The starting design is a nanobody modelled against UPF0250 protein MED297_03330 from Saccharospirillaceae, which it meets with both its CDR loops and its framework. All structures and binding effects described here are predicted by computation, and none was measured.

Target sequence: MNMNSEDAPKIEFPCDDYVIKIVGDAVPEYKPFVAGVLQKYDSTVHEARFSENPSKNGNFVSLTIRMRIEEEGHLEALFVELKGNSMVKMVL

Starting design: QVQLVETGGGLVQPGGSLRLSCTASGFTISSSAMHWVRQAPGKGLEWLSGINADEGLPFYADSVKGRFTISRDNAKNTLYLQMNSLQPDDTAVYFCAKLLGGSLYSRHNYWGQGTQVTVSS

Computed backbone of the complex, before any changes:
Amino acid sequence: MNMNSEDAPKIEFPCDDYVIKIVGDAVPEYKPFVAGVLQKYDSTVHEARFSENPSKNGNFVSLTIRMRIEEEGHLEALFVELKGNSMVKMVL
Amino acid sequence: QVQLVETGGGLVQPGGSLRLSCTASGFTISSSAMHWVRQAPGKGLEWLSGINADEGLPFYADSVKGRFTISRDNAKNTLYLQMNSLQPDDTAVYFCAKLLGGSLYSRHNYWGQGTQVTVSS
Repeated sequence: MNMNSEDAPKIEFPCDDYVIKIVGDAVPEYKPFVAGVLQKYDSTVHEARFSENPSKNGNFVSLTIRMRIEEEGHLEALFVELKGNSMVKMVL
Repeated sequence: QVQLVETGGGLVQPGGSLRLSCTASGFTISSSAMHWVRQAPGKGLEWLSGINADEGLPFYADSVKGRFTISRDNAKNTLYLQMNSLQPDDTAVYFCAKLLGGSLYSRHNYWGQGTQVTVSS
């Protein structure tokens, strides 16, 4: 299998269970920001749905959620919006 | 025009170490998050590690924390993965990747050709 070819594995959309992980600064504003962005694409997203995992040193928090994504363009847009805030350090 | 070329794979005994390199061309490696991903025989893709744009902060999957270290050399436009304490279940093809966000399956991802790592007695 060539990872750069049409034979590479693909996600089909709509995807009901897209797993997204976001790593960002351990500050109070971070989780509300992430939830606010994702809610634009899946209205069932809210802060209580995230799994949280603080970093060993406490500087970062990883947020993980399963959400519905209607089409690939929505996923691209939400990644751009998330990465546009300096609190967000990595989107997985 | 974006190209990623991995080197440094090979055969190693359990407990051994290898350093993988990934040389990028067609873009500046620090301008994008960069990742290491592996695929064991007959298995799906497993994300291992990433380093974010600009700041160069490293992140790791739990399965490799403490054993693997991601780094980059911006002057050489090269990404590295130092792998220590290798075990047979680390046997896989290892890819460096420029991923759209964290999605392993986006058609906008760029991948190297992969380098084989085999851990066997």

Residues are numbered sequentially along each chain, not by an antibody scheme. In the binder's CDR3, L100, S106, R107 and H108 face a target helix bearing E72, E76 and F79, while Y105 lies along the target's P9–I11 loop. The binder's H35, W47 and CDR2 cover target strand residues, including K89, M90 and L92. Framework residues L45, F95 and W111 gather around the target's M3.

## Variant 1: H35W and L100I

H35W enlarges a CDR1 residue resting on target M90, and L100I reshapes a leucine lying against target E76 and F79. The modelled interface is about as good as before, so the starting design remains the running best. The binder adopts a different pose, in which W35 still meets M90 but I100 has no steady partner.

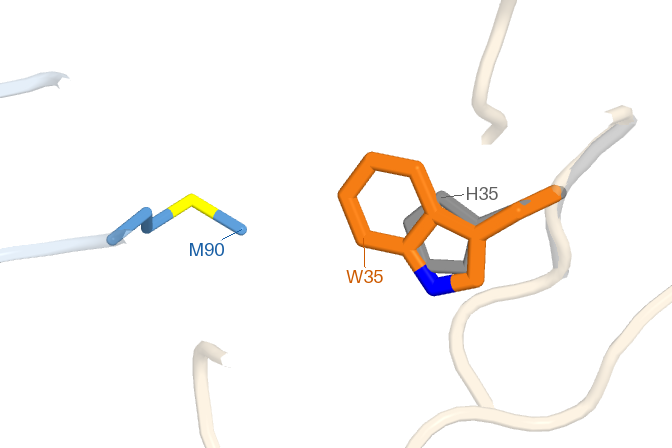
H35W beside target M90, with the old binder laid onto the new pose, the old side chain gray, the new one orange and target residues blue. In every panel, a dashed line is a polar contact in that particular model; the description keeps to bonds found in a majority of the models.

## Variant 2: G101V

G101V adds a branched side chain to a CDR3 glycine that only grazes target F79, K83 and V91. The modelled interface deteriorates. No reliable pose emerges, perhaps because valine crowds the loop backbone without making compensating contacts.

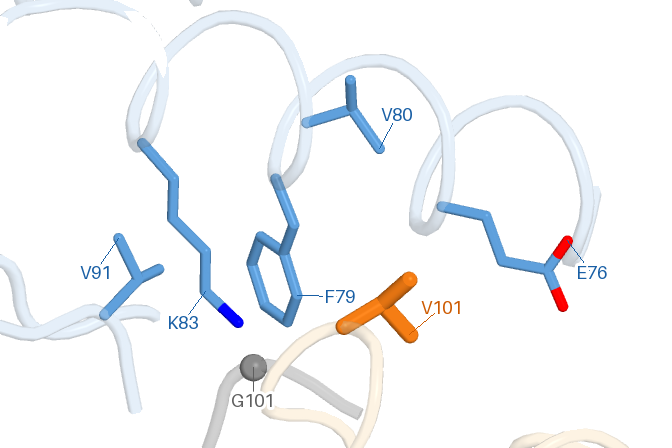
G101V with target F79, K83 and V91.

## Variant 3: L100P and H108G

L100P replaces the leucine on target E76 and F79, while H108G removes a histidine that touches and hydrogen-bonds to E76. Together they make the modelled interface deteriorate sharply. The binder cannot be placed with confidence. Lost helix contacts or an altered CDR3 backbone could be responsible.

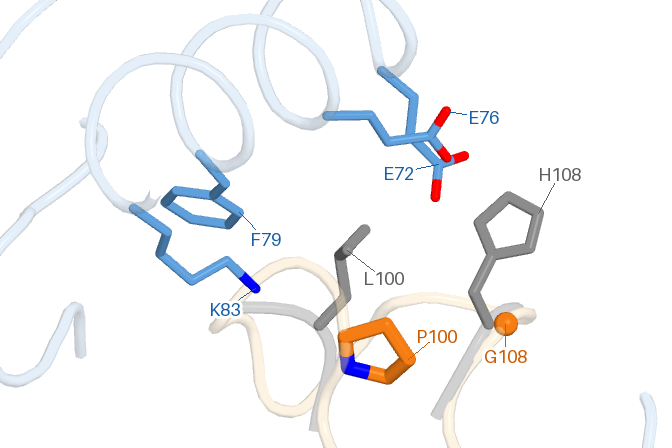
L100P and H108G near target E76 and F79, with the variant laid onto the earlier pose.

## Variant 4: R107S

R107S shortens the CDR3 arginine that forms a salt bridge with target E72. The modelled interface deteriorates, and the pose becomes uncertain. A small, neutral serine presumably cannot replace a positive charge beside this acidic helix.

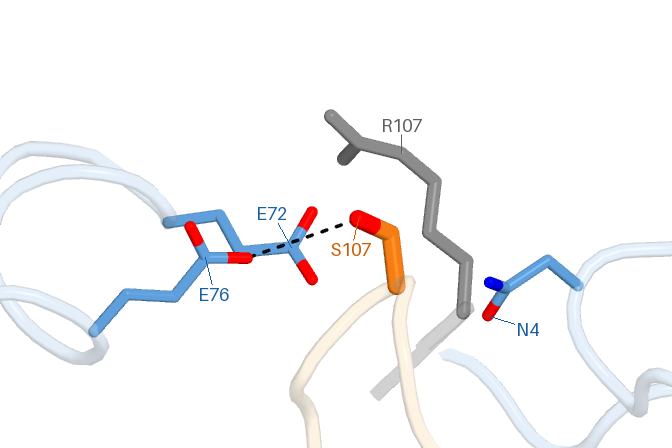
R107S with target N4, E72 and E76.

## Variant 5: G50S

G50S puts a small polar side chain on a CDR2 glycine in faint contact with target M90. The result is a large deterioration of the modelled interface, with no dependable pose. There may be too little room here even for serine.

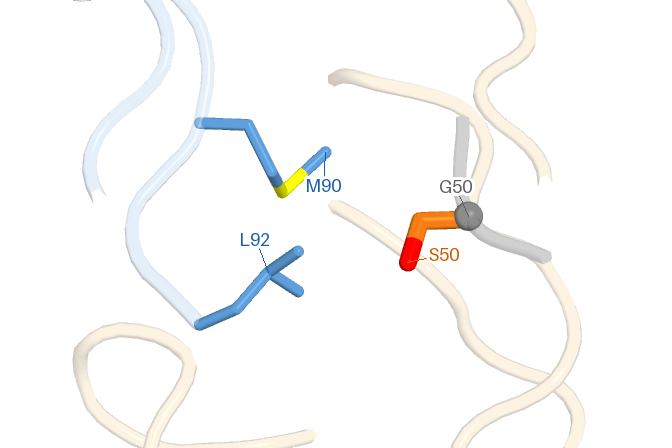
G50S with target M90 and L92.

## Variant 6: L57I and G101A

L57I alters the CDR2 leucine against target F60 and K89, and G101A adds a methyl group near target F79, K83 and V91. The modelled interface deteriorates. Without a trustworthy pose, the contacts cannot show which mutation is responsible.

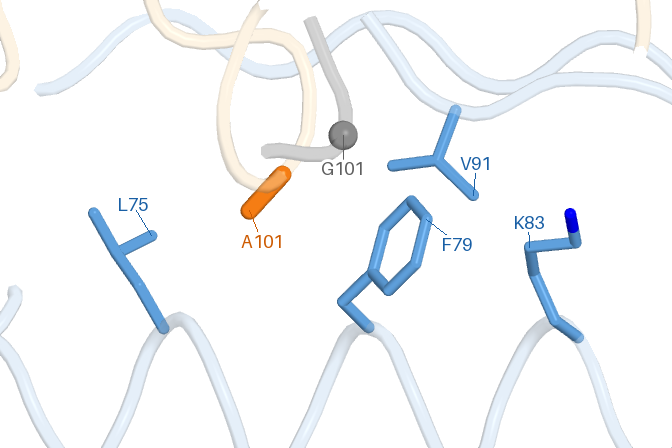
G101A with target L75, F79, K83 and V91.

## Variant 7: H108R

H108R exchanges the histidine hydrogen-bonded to target E76 for a longer, positively charged residue. The modelled interface deteriorates severely, leaving the binder's placement unresolved. Arginine complements glutamate in charge, so its length or shape may be the problem.

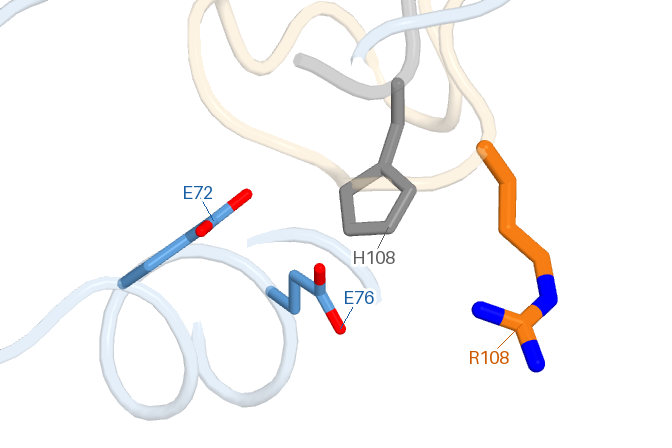
H108R with target E72 and E76.

## Variant 8: E55W and H108P

E55W replaces the CDR2 glutamate salt-bridged to target K89, and H108P replaces the histidine on target E76. With this pair, the modelled interface deteriorates. No convincing pose is found, possibly because neither new side chain can reproduce the polar interaction of the old one.

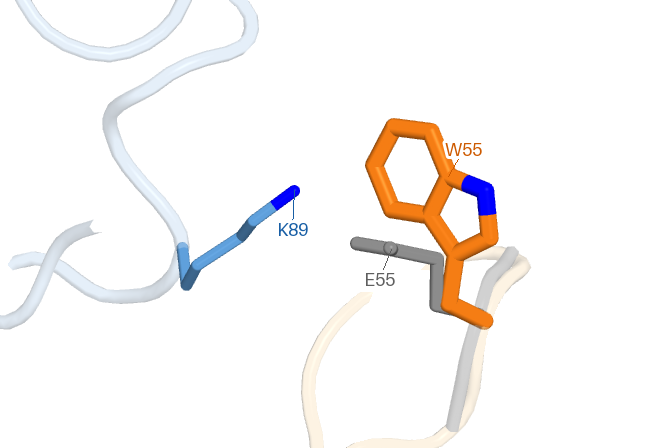
E55W near target K89, with the variant laid onto the earlier pose.

## Variant 9: G101Y

G101Y places an aromatic ring on the glycine that brushes target F79, K83 and V91. The modelled interface improves, and this variant becomes the running best.

Y101 lies against target E72, L75, E76 and F79 and hydrogen-bonds to E76. In exchange, binder L100 loses its packing against E76, R107 its packing against E72, and H108 its hydrogen bond to E76. Tyrosine probably repays these losses by spreading across helix surface that valine and alanine are too short to cover.

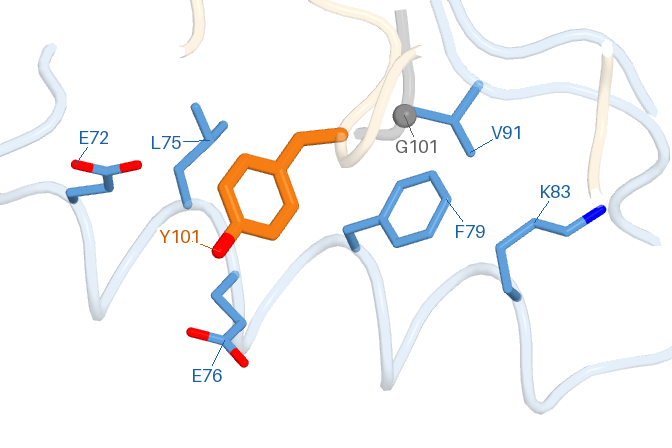
G101Y with target E72, L75, E76 and F79.

## Variant 10: Y110L

Y110L changes a CDR3 tyrosine that only skims target N4. The modelled interface holds roughly level, and the mutation is not carried forward. L110 is similarly peripheral, which may explain the tolerance. Elsewhere, binder D62 gains a hydrogen bond to target N53, while L57 loses its packing against target K89.

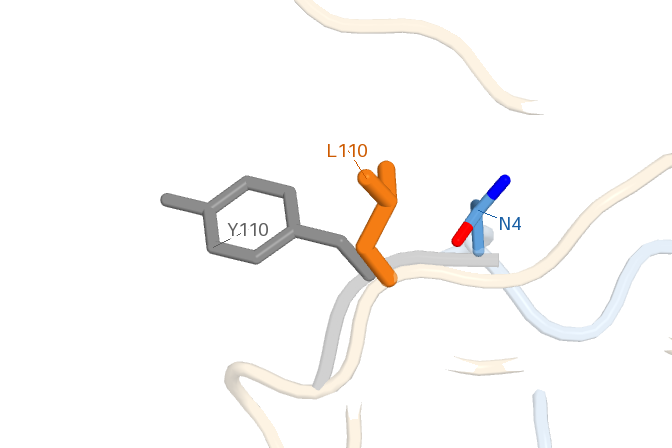
Y110L with target N4.

## Variant 11: Y105F

Y105F removes the hydroxyl from a tyrosine that, in the running best, rests on target P9, K10 and I11 and shares a backbone hydrogen bond with I11. The modelled interface deteriorates markedly. F105 keeps K10 and I11 but loses P9 and the backbone bond, and binder Y101 leaves target L75. The hydroxyl may help position the loop, since it does not itself form the lost bond.

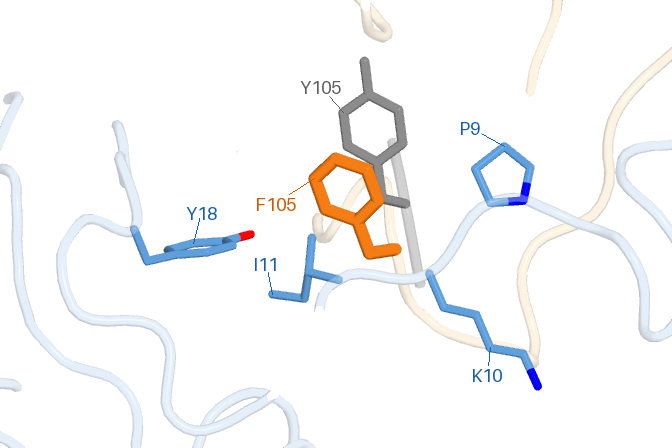
Y105F with target P9, K10, I11 and Y18.

## Variant 12: N52T and S103F

N52T replaces a CDR2 asparagine hydrogen-bonded to the backbone of target K89, and S103F enlarges a CDR3 serine touching target Y18. The modelled interface improves, so both mutations join G101Y in the running best.

T52 sits against K89, F103 covers target E72 and L75, and binder D62 gains a hydrogen bond to target N53. Binder E55 loses its salt bridge to K89, while Y101 gives up L75 and its hydrogen bond to target E76. A second ring on the helix plausibly adds useful nonpolar packing, although the gain cannot be assigned to either mutation alone.

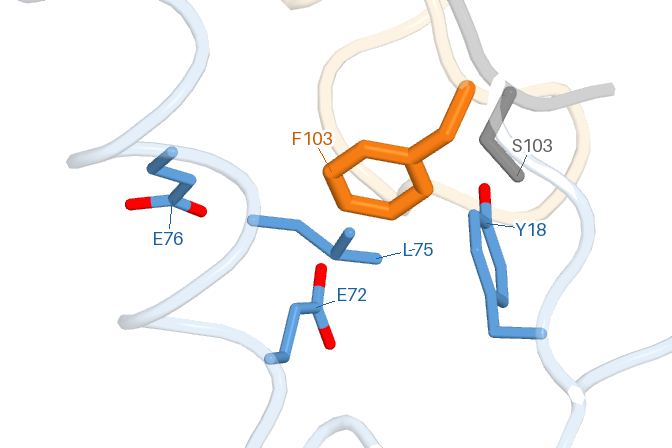
S103F with target Y18, E72, L75 and E76.

## Variant 13: F59L and Y101I

F59L removes the CDR2 ring that now contacts target V23, F60, K89 and M90, and Y101I removes the ring on target E76 and F79. A steep deterioration of the modelled interface follows, with no reliable pose. The smaller aliphatic side chains may leave either patch, or both, poorly filled.

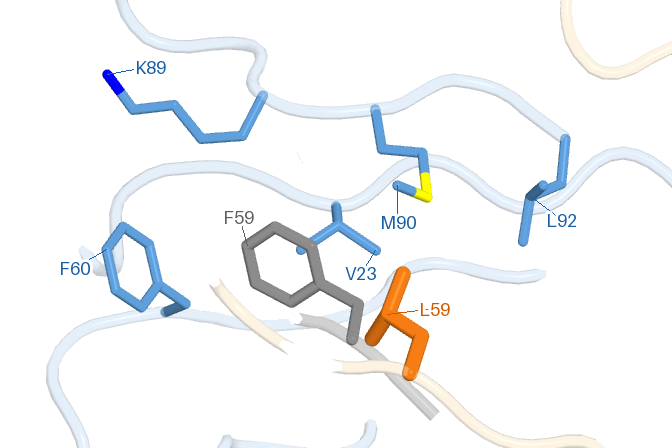
F59L with target V23, F60, K89 and M90.

## Variant 14: Y101G

Y101G returns the tyrosine on target E76 and F79 to glycine. The modelled interface deteriorates greatly. G101 makes only glancing contact with target F79 and V91. Binder F103 reaches F79 and G102 regains a backbone hydrogen bond with V91, but R107 loses its salt bridge to target E72 and L57 its packing against target K89. The ring at 103 apparently cannot stand in for Y101.

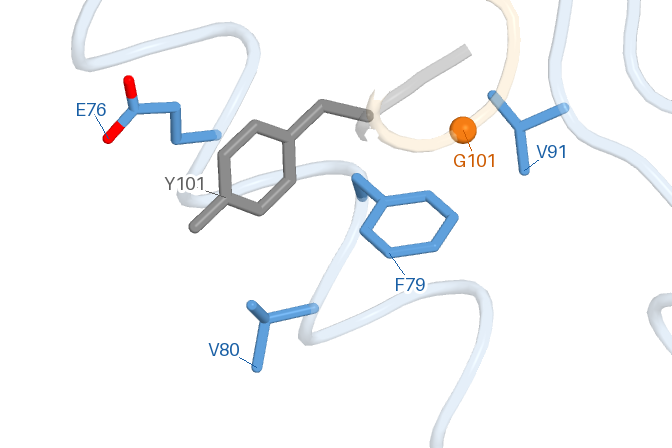
Y101G with target E76, F79, V80 and V91.

## Variant 15: T52L and L57W

T52L and L57W enlarge CDR2 residues that both touch target K89, with L57 also meeting target F60. The modelled interface deteriorates sharply, and the binder has no well-defined placement. The added bulk may crowd the target's strands.

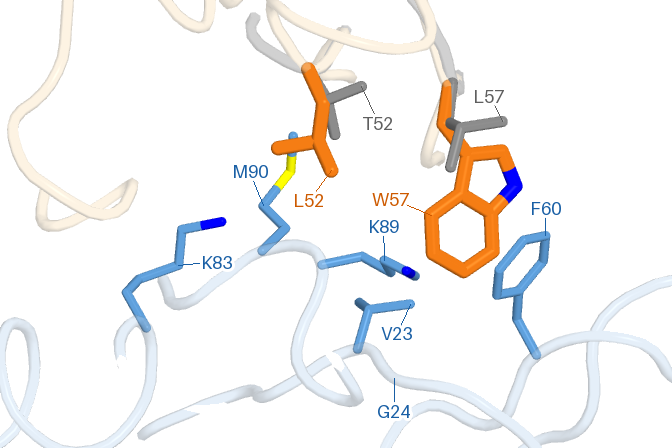
T52L and L57W near target V23, F60 and K89, with the variant laid onto the earlier pose.

## Variant 16: F103M and Y105M

F103M and Y105M substitute flexible chains for the rings on target E72 and L75 and on the target's P9–I11 loop, respectively. The modelled interface suffers a large deterioration. M103 contacts target L75, E76 and F79, M105 retains the loop, and binder L57 loses its packing against target K89. These contacts explain little of the drop, though rigid, flat rings may fit more snugly.

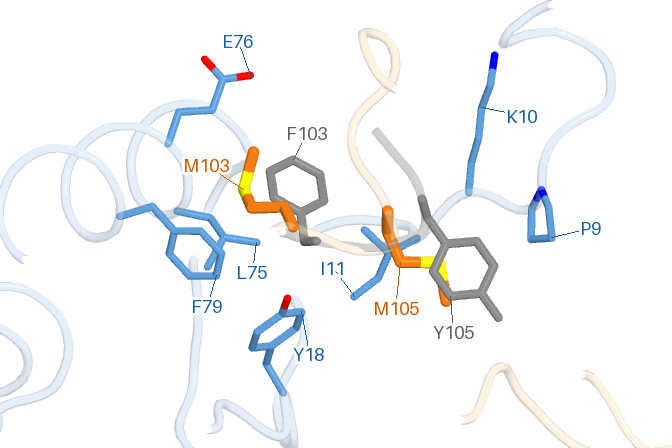
F103M and Y105M with target P9, K10, I11, L75, E76 and F79.

## Variant 17: Y101L and F103S

Y101L replaces the ring on target E76 and F79, while F103S restores serine in place of the ring on E72 and L75. The modelled interface deteriorates heavily. No pose is predicted with confidence, probably because leucine and serine cover too little of the helix.

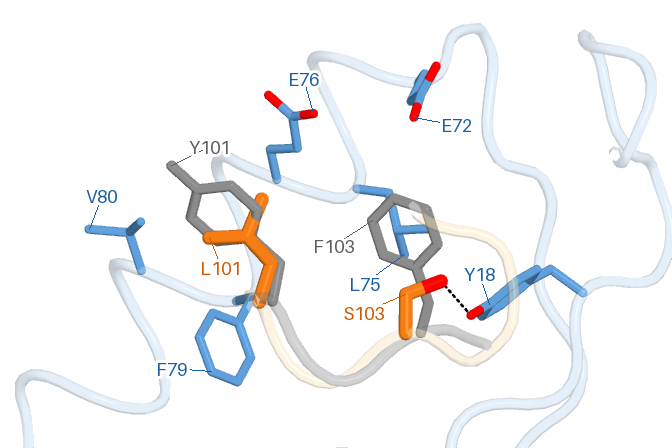
Y101L and F103S with target E72, L75, E76 and F79.

## Variant 18: T52Y

T52Y swaps the threonine against target K89 for a large aromatic residue. The modelled interface deteriorates severely, and the pose is uncertain. As variant 15 also suggests, this part of CDR2 seems to have little spare room.

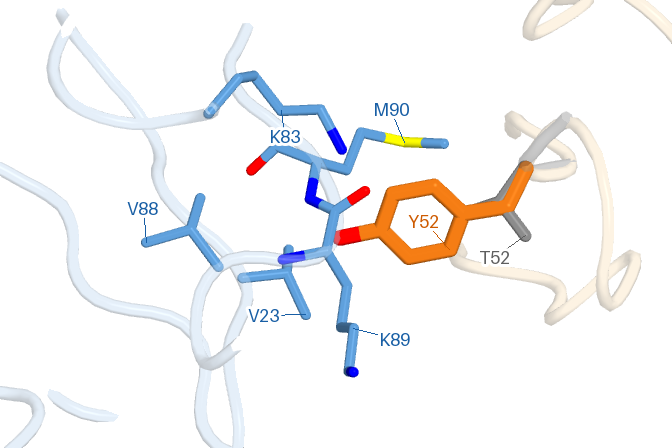
T52Y near target V88, K89 and M90, with the variant laid onto the earlier pose.

## The final design and the target's preferences

The best design overall is variant 12, carrying N52T, G101Y and S103F. Its modelled interface is greatly improved over the start and is predicted with confidence.

Final design: QVQLVETGGGLVQPGGSLRLSCTASGFTISSSAMHWVRQAPGKGLEWLSGITADEGLPFYADSVKGRFTISRDNAKNTLYLQMNSLQPDDTAVYFCAKLLYGFLYSRHNYWGQGTQVTVSS

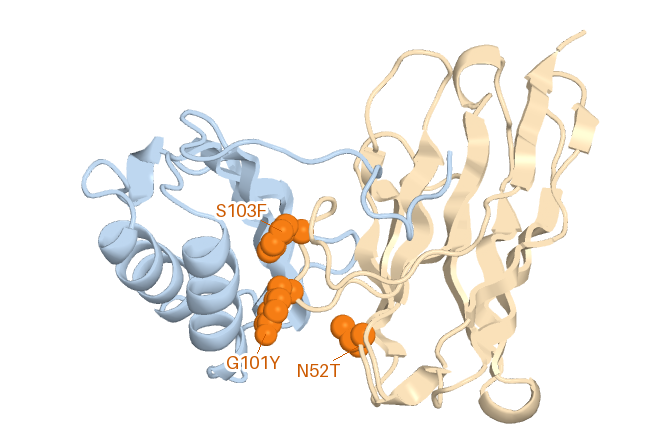
The final complex, with the target pale blue, the binder pale orange and the side chains changed by N52T, G101Y and S103F as orange spheres.

The predictions favor aromatic coverage of the target helix from E72 to F79. Tyrosine at binder position 101 has the clearest support, while phenylalanine at 103 is supported only through paired mutations. They also favor R107 opposite target E72, histidine at 108, and tyrosine at 105, hydroxyl included, along the target's P9–I11 loop.

On the target's strands, the favored binder combines glycine at 50 and a compact residue such as threonine at 52 with hydrophobic packing from L57 and F59. Framework contacts with target M3, N4, N53 and L92 complete the modelled interface, though no variant tests them directly.

The predictions argue against extra bulk in CDR2, small or aliphatic replacements for the interface rings, and choosing a side chain for its charge alone.